User: The target is the UPF0201 protein CW703_04115 from Candidatus Bathyarchaeota.

Target sequence: MKFHLKGQVKIYPTEDLEKVKTAVENIFSSINFRLEDAGDFQVLFFESETMDSLQKMKNILRQDQIRDAVRRFLNERIEENKIRFWLNKQVAFVGHVSVCEIPTESSLGPIEVEIECEDPKKLVDWLSPSSIQ

Starting minibinder: HSRRHRKGEYASAEDEREGKELIMEVVRMLNIIRHSPARAALFAIFDALVDKDLDEGERLKELFIRKFPKHYEEYKRAMQ

The predicted pose of the binder on its target:
Amino acid sequence: MKFHLKGQVKIYPTEDLEKVKTAVENIFSSINFRLEDAGDFQVLFFESETMDSLQKMKNILRQDQIRDAVRRFLNERIEENKIRFWLNKQVAFVGHVSVCEIPTESSLGPIEVEIECEDPKKLVDWLSPSSIQ
Amino acid sequence: HSRRHRKGEYASAEDEREGKELIMEVVRMLNIIRHSPARAALFAIFDALVDKDLDEGERLKELFIRKFPKHYEEYKRAMQ
Repeated sequence: MKFHLKGQVKIYPTEDLEKVKTAVENIFSSINFRLEDAGDFQVLFFESETMDSLQKMKNILRQDQIRDAVRRFLNERIEENKIRFWLNKQVAFVGHVSVCEIPTESSLGPIEVEIECEDPKKLVDWLSPSSIQ
Repeated sequence: HSRRHRKGEYASAEDEREGKELIMEVVRMLNIIRHSPARAALFAIFDALVDKDLDEGERLKELFIRKFPKHYEEYKRAMQ
């Protein structure tokens, strides 16, 4: 299945790049980073072409028992062949997942994620399977 | 991961376990509760817990339950 994950997160001057990078690495694996200076803040970009990048997130959703809730969030954010969602980076830093209701929910900005794939609904089903049983 | 605090310490191993469990509970609530004012209160609890201030985290949770009882019950039903 064709798969491309890309994301970005702003890093303000009062923040620590290594902590923000850790927040991303707590949730995603097998990713490549690129840093850009935007003047008032830096932007940390990340990307991957393999579904292995989502394995940590899949495990966290199961362990924290939030698969049903996150599944609902993600299904609402499918457009064509893309899923676009936002994670709270402070929550990510402590190794958990909180999908933002809106992108501006946190004053320091979210981890922005866009996944492009052939079948987004099947991807969401794999990532956050129903826990009804 | 607050700009204001770079470190904190739990008073005991028991407080550390309680703090981590409470963080997980708040994260679960954040994923279930969609109401913006309730979510703002949950972030205040989360911030206290990241600073390892368990007493403040517990106090803010008690306040949250009192201010948003319907949303707390929504969370509890979802976790059944």

The structures and binding outcomes here are all computed predictions, with no measurements behind them.

Does E9V+F43L in the binder move predicted binding up, down, or leave it flat?

Reply: Up, so this mutant becomes the parent. Loop position 9 has no steady target contact either way. In helix 2, leucine rests against target E105 as phenylalanine did, while binder R39 gains a hydrogen bond to the target's V99 backbone. The smaller side chain may let R39 settle, though neither substitution is tested alone.

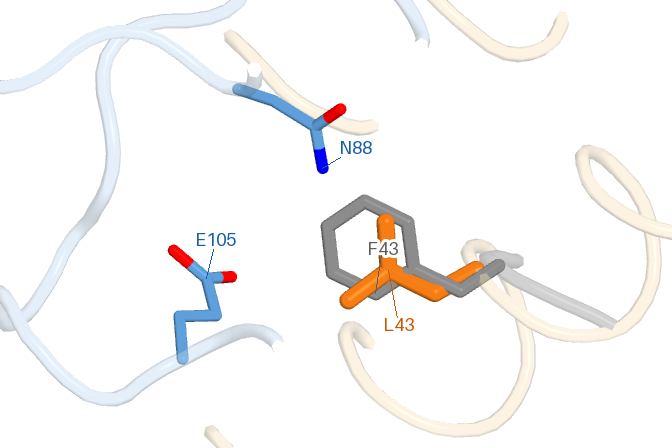
F43L beside target N88 and E105, with the old side chain gray, the new one orange and target residues blue. These views use one predicted model apiece and draw its polar contacts as dashes; a bond that most other predictions lack is treated as absent in the text.

User: True or false: A13P+L43F is predicted to bind less tightly than the parent.

Reply: True, and the parent stays. Phenylalanine still meets target E105, but binder R39 loses its new backbone bond, consistent with leucine fitting better. Position 13 is away from the target, although proline could disturb helix 1.

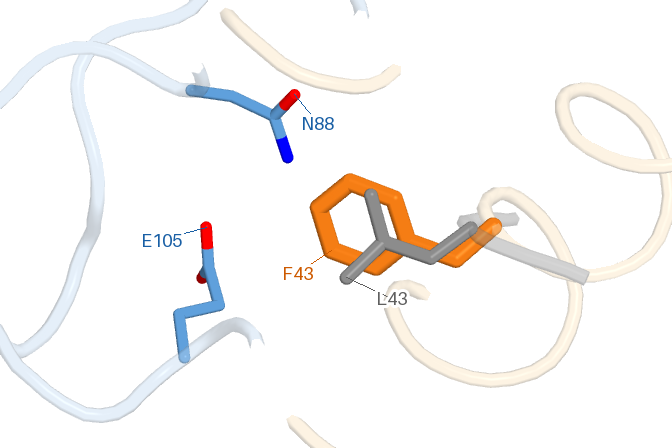
L43F with target N88 and E105.

User: Is I23A+F46L a predicted gain in affinity?

Reply: No, predicted affinity falls sharply, and no reliable bound arrangement emerges. In the parent, F46 lies against target Q90, V91 and V94, while I23 grazes target V94 and H96. Shrinking both probably leaves this largely nonpolar patch poorly covered.

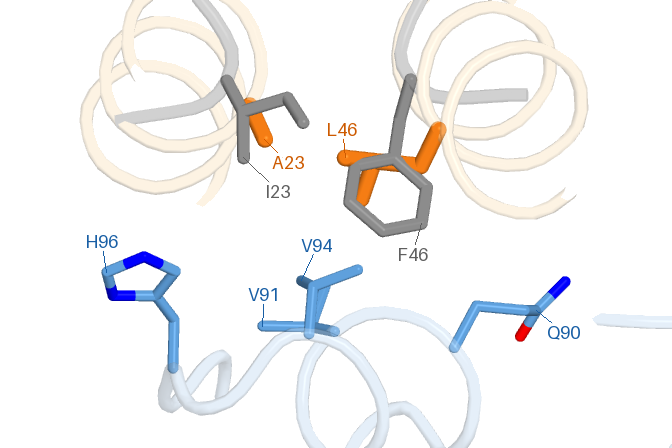
F46L and I23A with target Q90, V91, V94 and H96.

User: With Y10F+L43Q, would predicted binding suffer?

Reply: No, it holds about steady, and the parent is kept. Loop position 10 stays off the target. Glutamine at 43 trades leucine's contact with target E105 for hydrogen bonds to target N88 and Q90, so this site seems to tolerate a polar side chain.

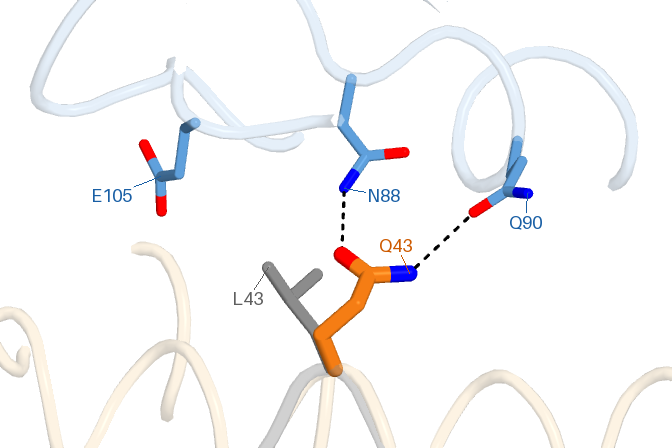
L43Q with target N88, Q90 and E105.

User: Up, down, or flat for V27Q+I32V?

Reply: Far down, by prediction. In helix 1, V27 sits against target V91 and H96; the longer, polar glutamine keeps H96 but swaps V91 for D64. Position 32 loses a backbone hydrogen bond with target R72. Despite new contacts nearby, binder R28 leaves target I66 and binder N31 loses its bond to the target's V99 backbone, suggesting that the helix shifts.

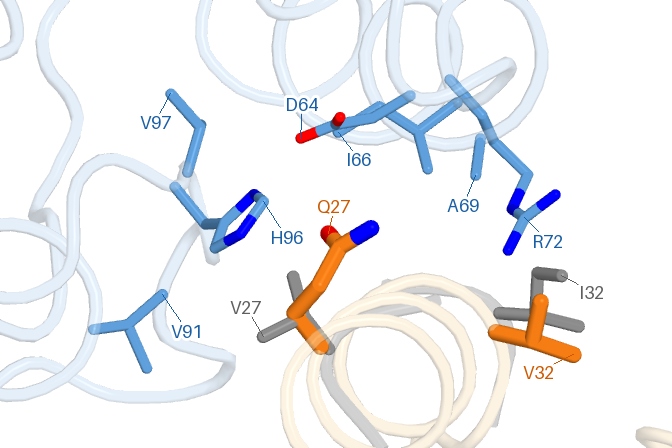
V27Q and I32V with target D64, I66, A69, R72, V91, H96 and V97.

User: True or false: L43N+M79D weakens predicted binding.

Reply: True, and greatly. Asparagine hydrogen-bonds to target N88 and E105, but aspartate in helix 4 gives up methionine's contact with target Q65. Binder V27, R28 and N31 also lose contacts with target V91, I66 and V99, respectively. Since glutamine is tolerated at 43, polarity there is unlikely to be the whole explanation.

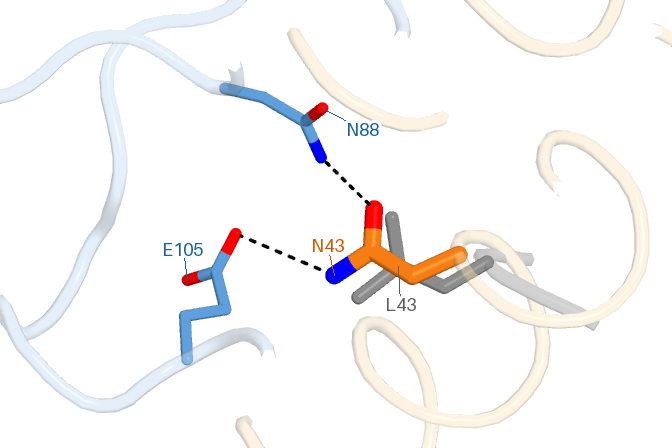
L43N with target N88 and E105.

User: Does M24R+L63E bring a gain in affinity?

Reply: Yes, predicted affinity improves, making this the new parent. Arginine in helix 1 keeps methionine's contact with target H96 and adds a salt bridge to target D64. That charge pairing is the likelier cause, as position 63 in helix 3 has no steady target contact, but the two substitutions are not separated.

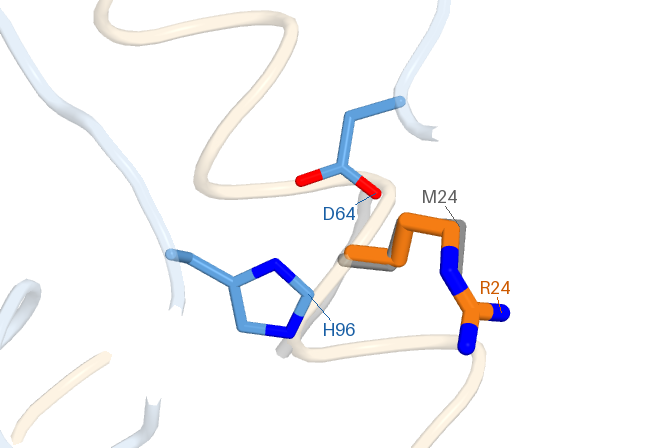
M24R with target D64 and H96.

User: Would A11L+H71Q hurt binding?

Reply: No, predicted binding is essentially unchanged, and the parent stays. Neither loop position 11 nor position 71 in helix 4 engages the target, before or after.

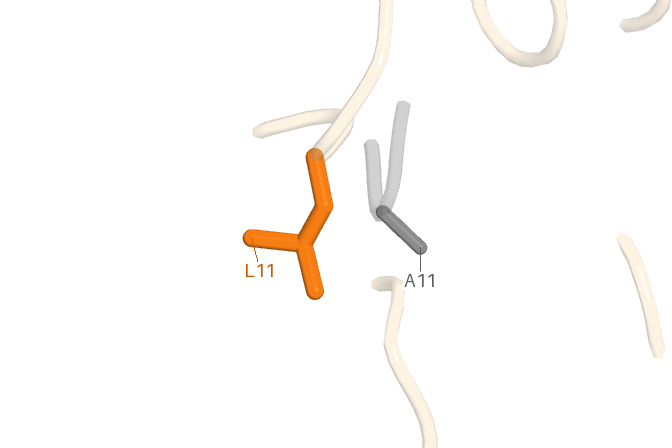
A11L, with no target residue close enough to be drawn.

User: Which way does V27T+F46K move binding: up, down, or flat?

Reply: Steeply down in the prediction. Threonine only brushes target V91, H96 and V97. Lysine hydrogen-bonds to target Q90 and keeps V91, but leaves V94, which binder I23 now touches. Binder R39 loses its bond to the target's V99 backbone. Both substitutions bring polar groups beside target valines, probably a poor exchange for nonpolar contact.

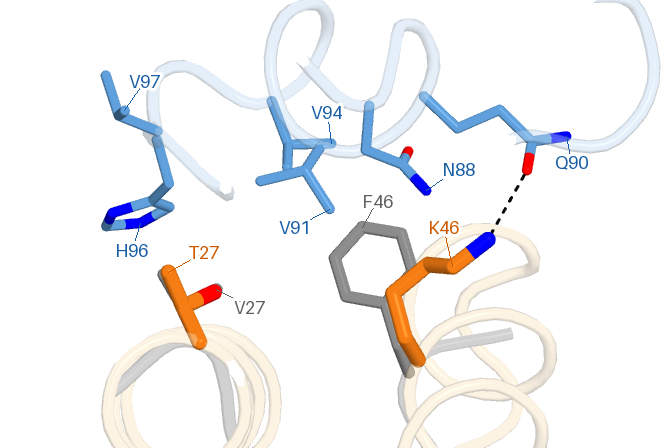
F46K and V27T with target N88, Q90, V91, V94, H96 and V97.

User: True or false: R34M+V50A binds less tightly than the parent.

Reply: False; it is predicted to bind more tightly and becomes the parent. R34, in a loop, forms salt bridges with target E76 and E101 but sits near the positive target R72 and R77. Methionine gives up the bridges and keeps contact with target F73 and E101, so relief from repulsion may outweigh the loss. Position 50 only skims target V94 either way. A few contacts fade, including binder V27's with target V91, while binder I23 meets target H96 and binder R39 gains a hydrogen bond to target S98.

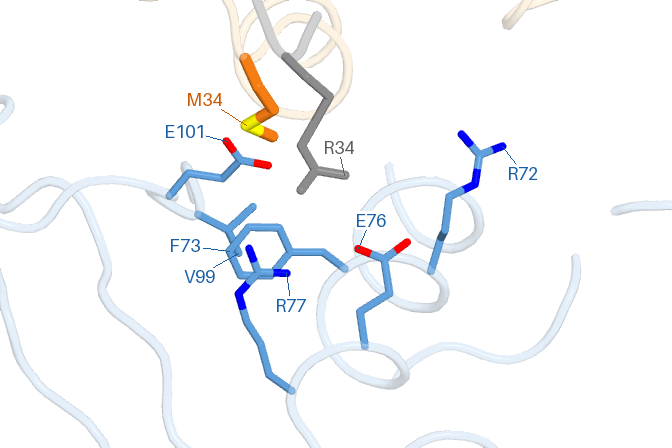
R34M with target R72, F73, E76, R77, V99 and E101.

User: Is L43F+M79L a gain-of-affinity pair?

Reply: No, it lowers predicted affinity a great deal. Phenylalanine touches target N88 as well as E105, but binder L30 and R39 both lose hold of target S98. Leucine at 79 drops methionine's faint contact with target Q65. Again, a ring at 43 may unsettle R39.

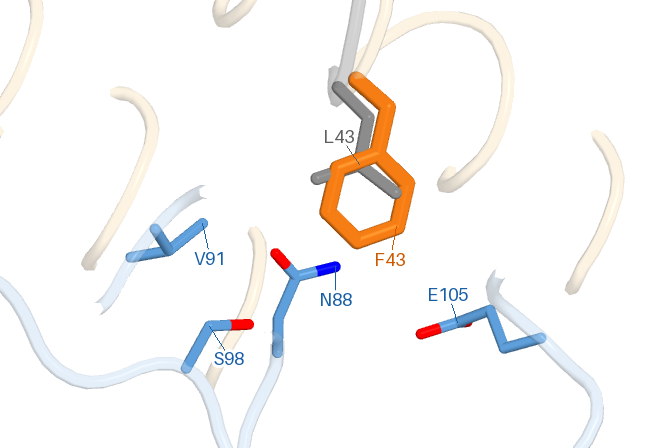
L43F with target N88, V91, S98 and E105.

User: If F46Y+D47E were made, would binding suffer?

Reply: Yes, badly, according to the prediction. Tyrosine keeps target V91 and V94, adding contact with H96 and a hydrogen bond to the V91 backbone. Position 47 just grazes target Q90 with either acid. These contacts do not explain the drop, though burying a hydroxyl may be costly.

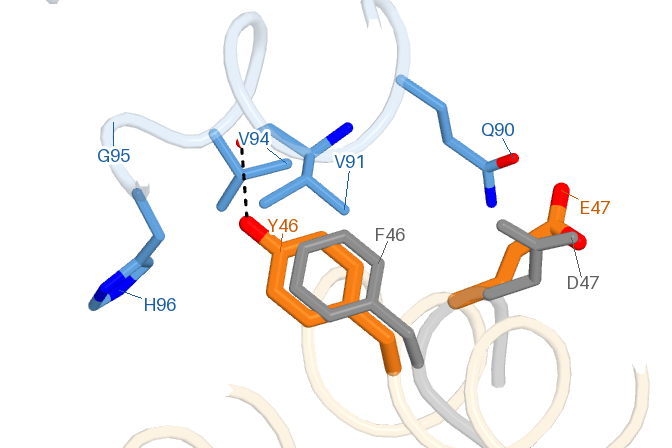
F46Y and D47E with target Q90, V91, V94, G95 and H96.

User: Is I32L+R39E up, down, or flat?

Reply: Far down in predicted binding, with no dependable placement on the target. I32 only brushes target A69, whereas R39 hydrogen-bonds to target S98 and the V99 backbone and forms a salt bridge with E105. Glutamate cannot donate those bonds and would repel E105, making it the likelier culprit.

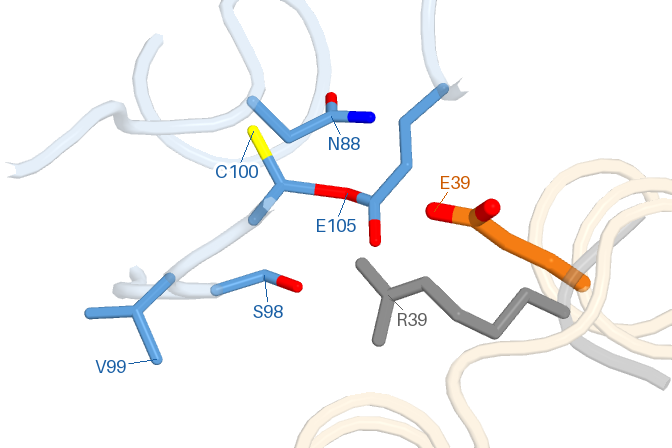
R39E with target N88, S98, V99, C100 and E105.

User: True or false: R28W+L43F loosens binding.

Reply: True; predicted binding is much weaker, and the bound arrangement is too uncertain to read. In the parent, the flexible R28 lies along target D64, Q65 and I66, where a rigid tryptophan may not fit. Phenylalanine at 43, beside target E105, accompanies other losses too, so tryptophan cannot take all the blame.

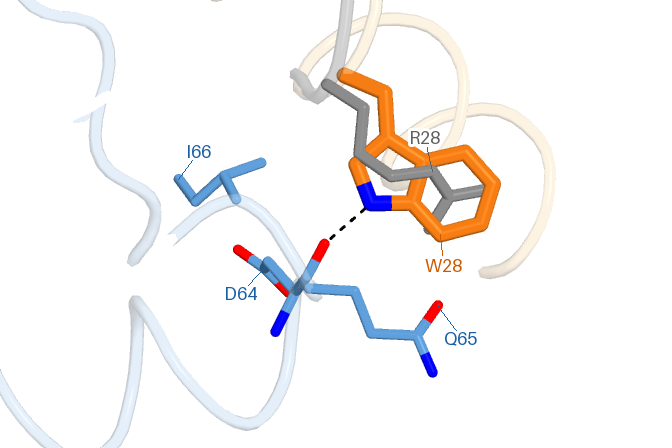
R28W with target D64, Q65 and I66.

User: Does R24S+F46L raise affinity?

Reply: No, predicted affinity drops. Serine replaces the salt bridge to target D64 with a hydrogen bond. Leucine loses target V94 and only skims Q90 and V91. Binder L43 picks up contacts with target Q90, apparently too little to compensate for the two smaller side chains.

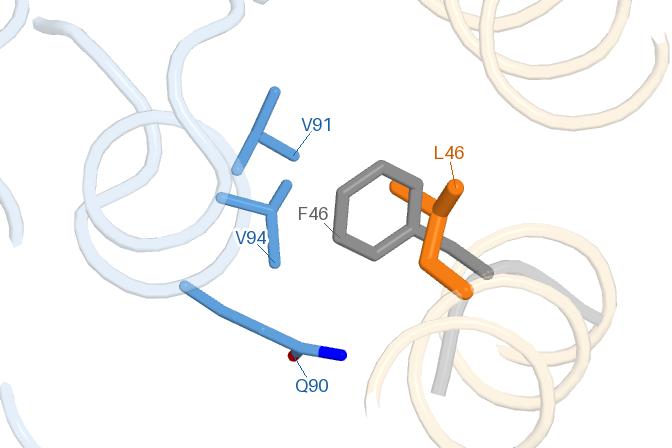
F46L with target Q90, V91 and V94.

User: Would binding suffer with R39H+F46Y?

Reply: Yes, the predicted loss is large, and the parent stays. Histidine hydrogen-bonds to target E105 but lacks arginine's salt bridge and its bonds to target S98 and V99, probably because it is shorter and mostly uncharged. Binder L43 also leaves E105. Tyrosine again keeps target V91 and V94 and bonds to the V91 backbone, so its share of the loss is unclear.

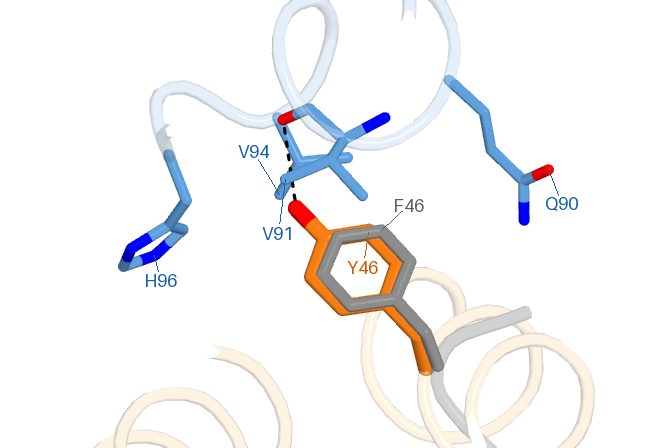
F46Y with target Q90, V91, V94 and H96.

User: Which design comes out best overall?

Reply: The one carrying E9V+F43L, M24R+L63E and R34M+V50A. It is predicted to bind far better than the starting design, with a confidently modelled interface.

Its sequence: HSRRHRKGVYASAEDEREGKELIREVVRMLNIIMHSPARAALLAIFDALADKDLDEGERLKEEFIRKFPKHYEEYKRAMQ

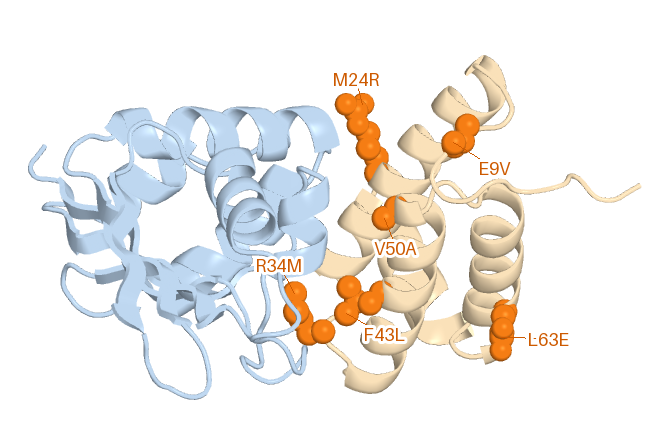
The final complex, with the target pale blue, the binder pale orange and side chains that differ from the start as orange spheres.

User: What does this target want from a binder?

Reply: The predictions favor an interface carried by helices 1 and 2 and the loop between them, though paired substitutions leave each individual preference an inference.

They favor long, positive side chains facing the target's acids: binder R24 at D64, and binder R39 at E105, where it also bonds to S98 and the V99 backbone. Binder N31, never varied, hydrogen-bonds to the target's V97 and V99 backbone, while binder R28 follows target D64 through I66 and binder L30 meets target S98.

Nonpolar side chains suit the other main sites: phenylalanine at 46 over target V91 and V94, isoleucine at 23 and valine at 27 against target H96, and neutral methionine at 34 by target F73, where a positive charge would sit close to target R72 and R77. Position 43 favors leucine and appears to accept glutamine.

The predictions argue against replacing R39 or F46, shortening R24, putting polar residues at 27, or placing aromatic rings at 28 or 43. Extra hydrogen bonds alone are no guarantee, since several mutants gain them and are still predicted to bind worse.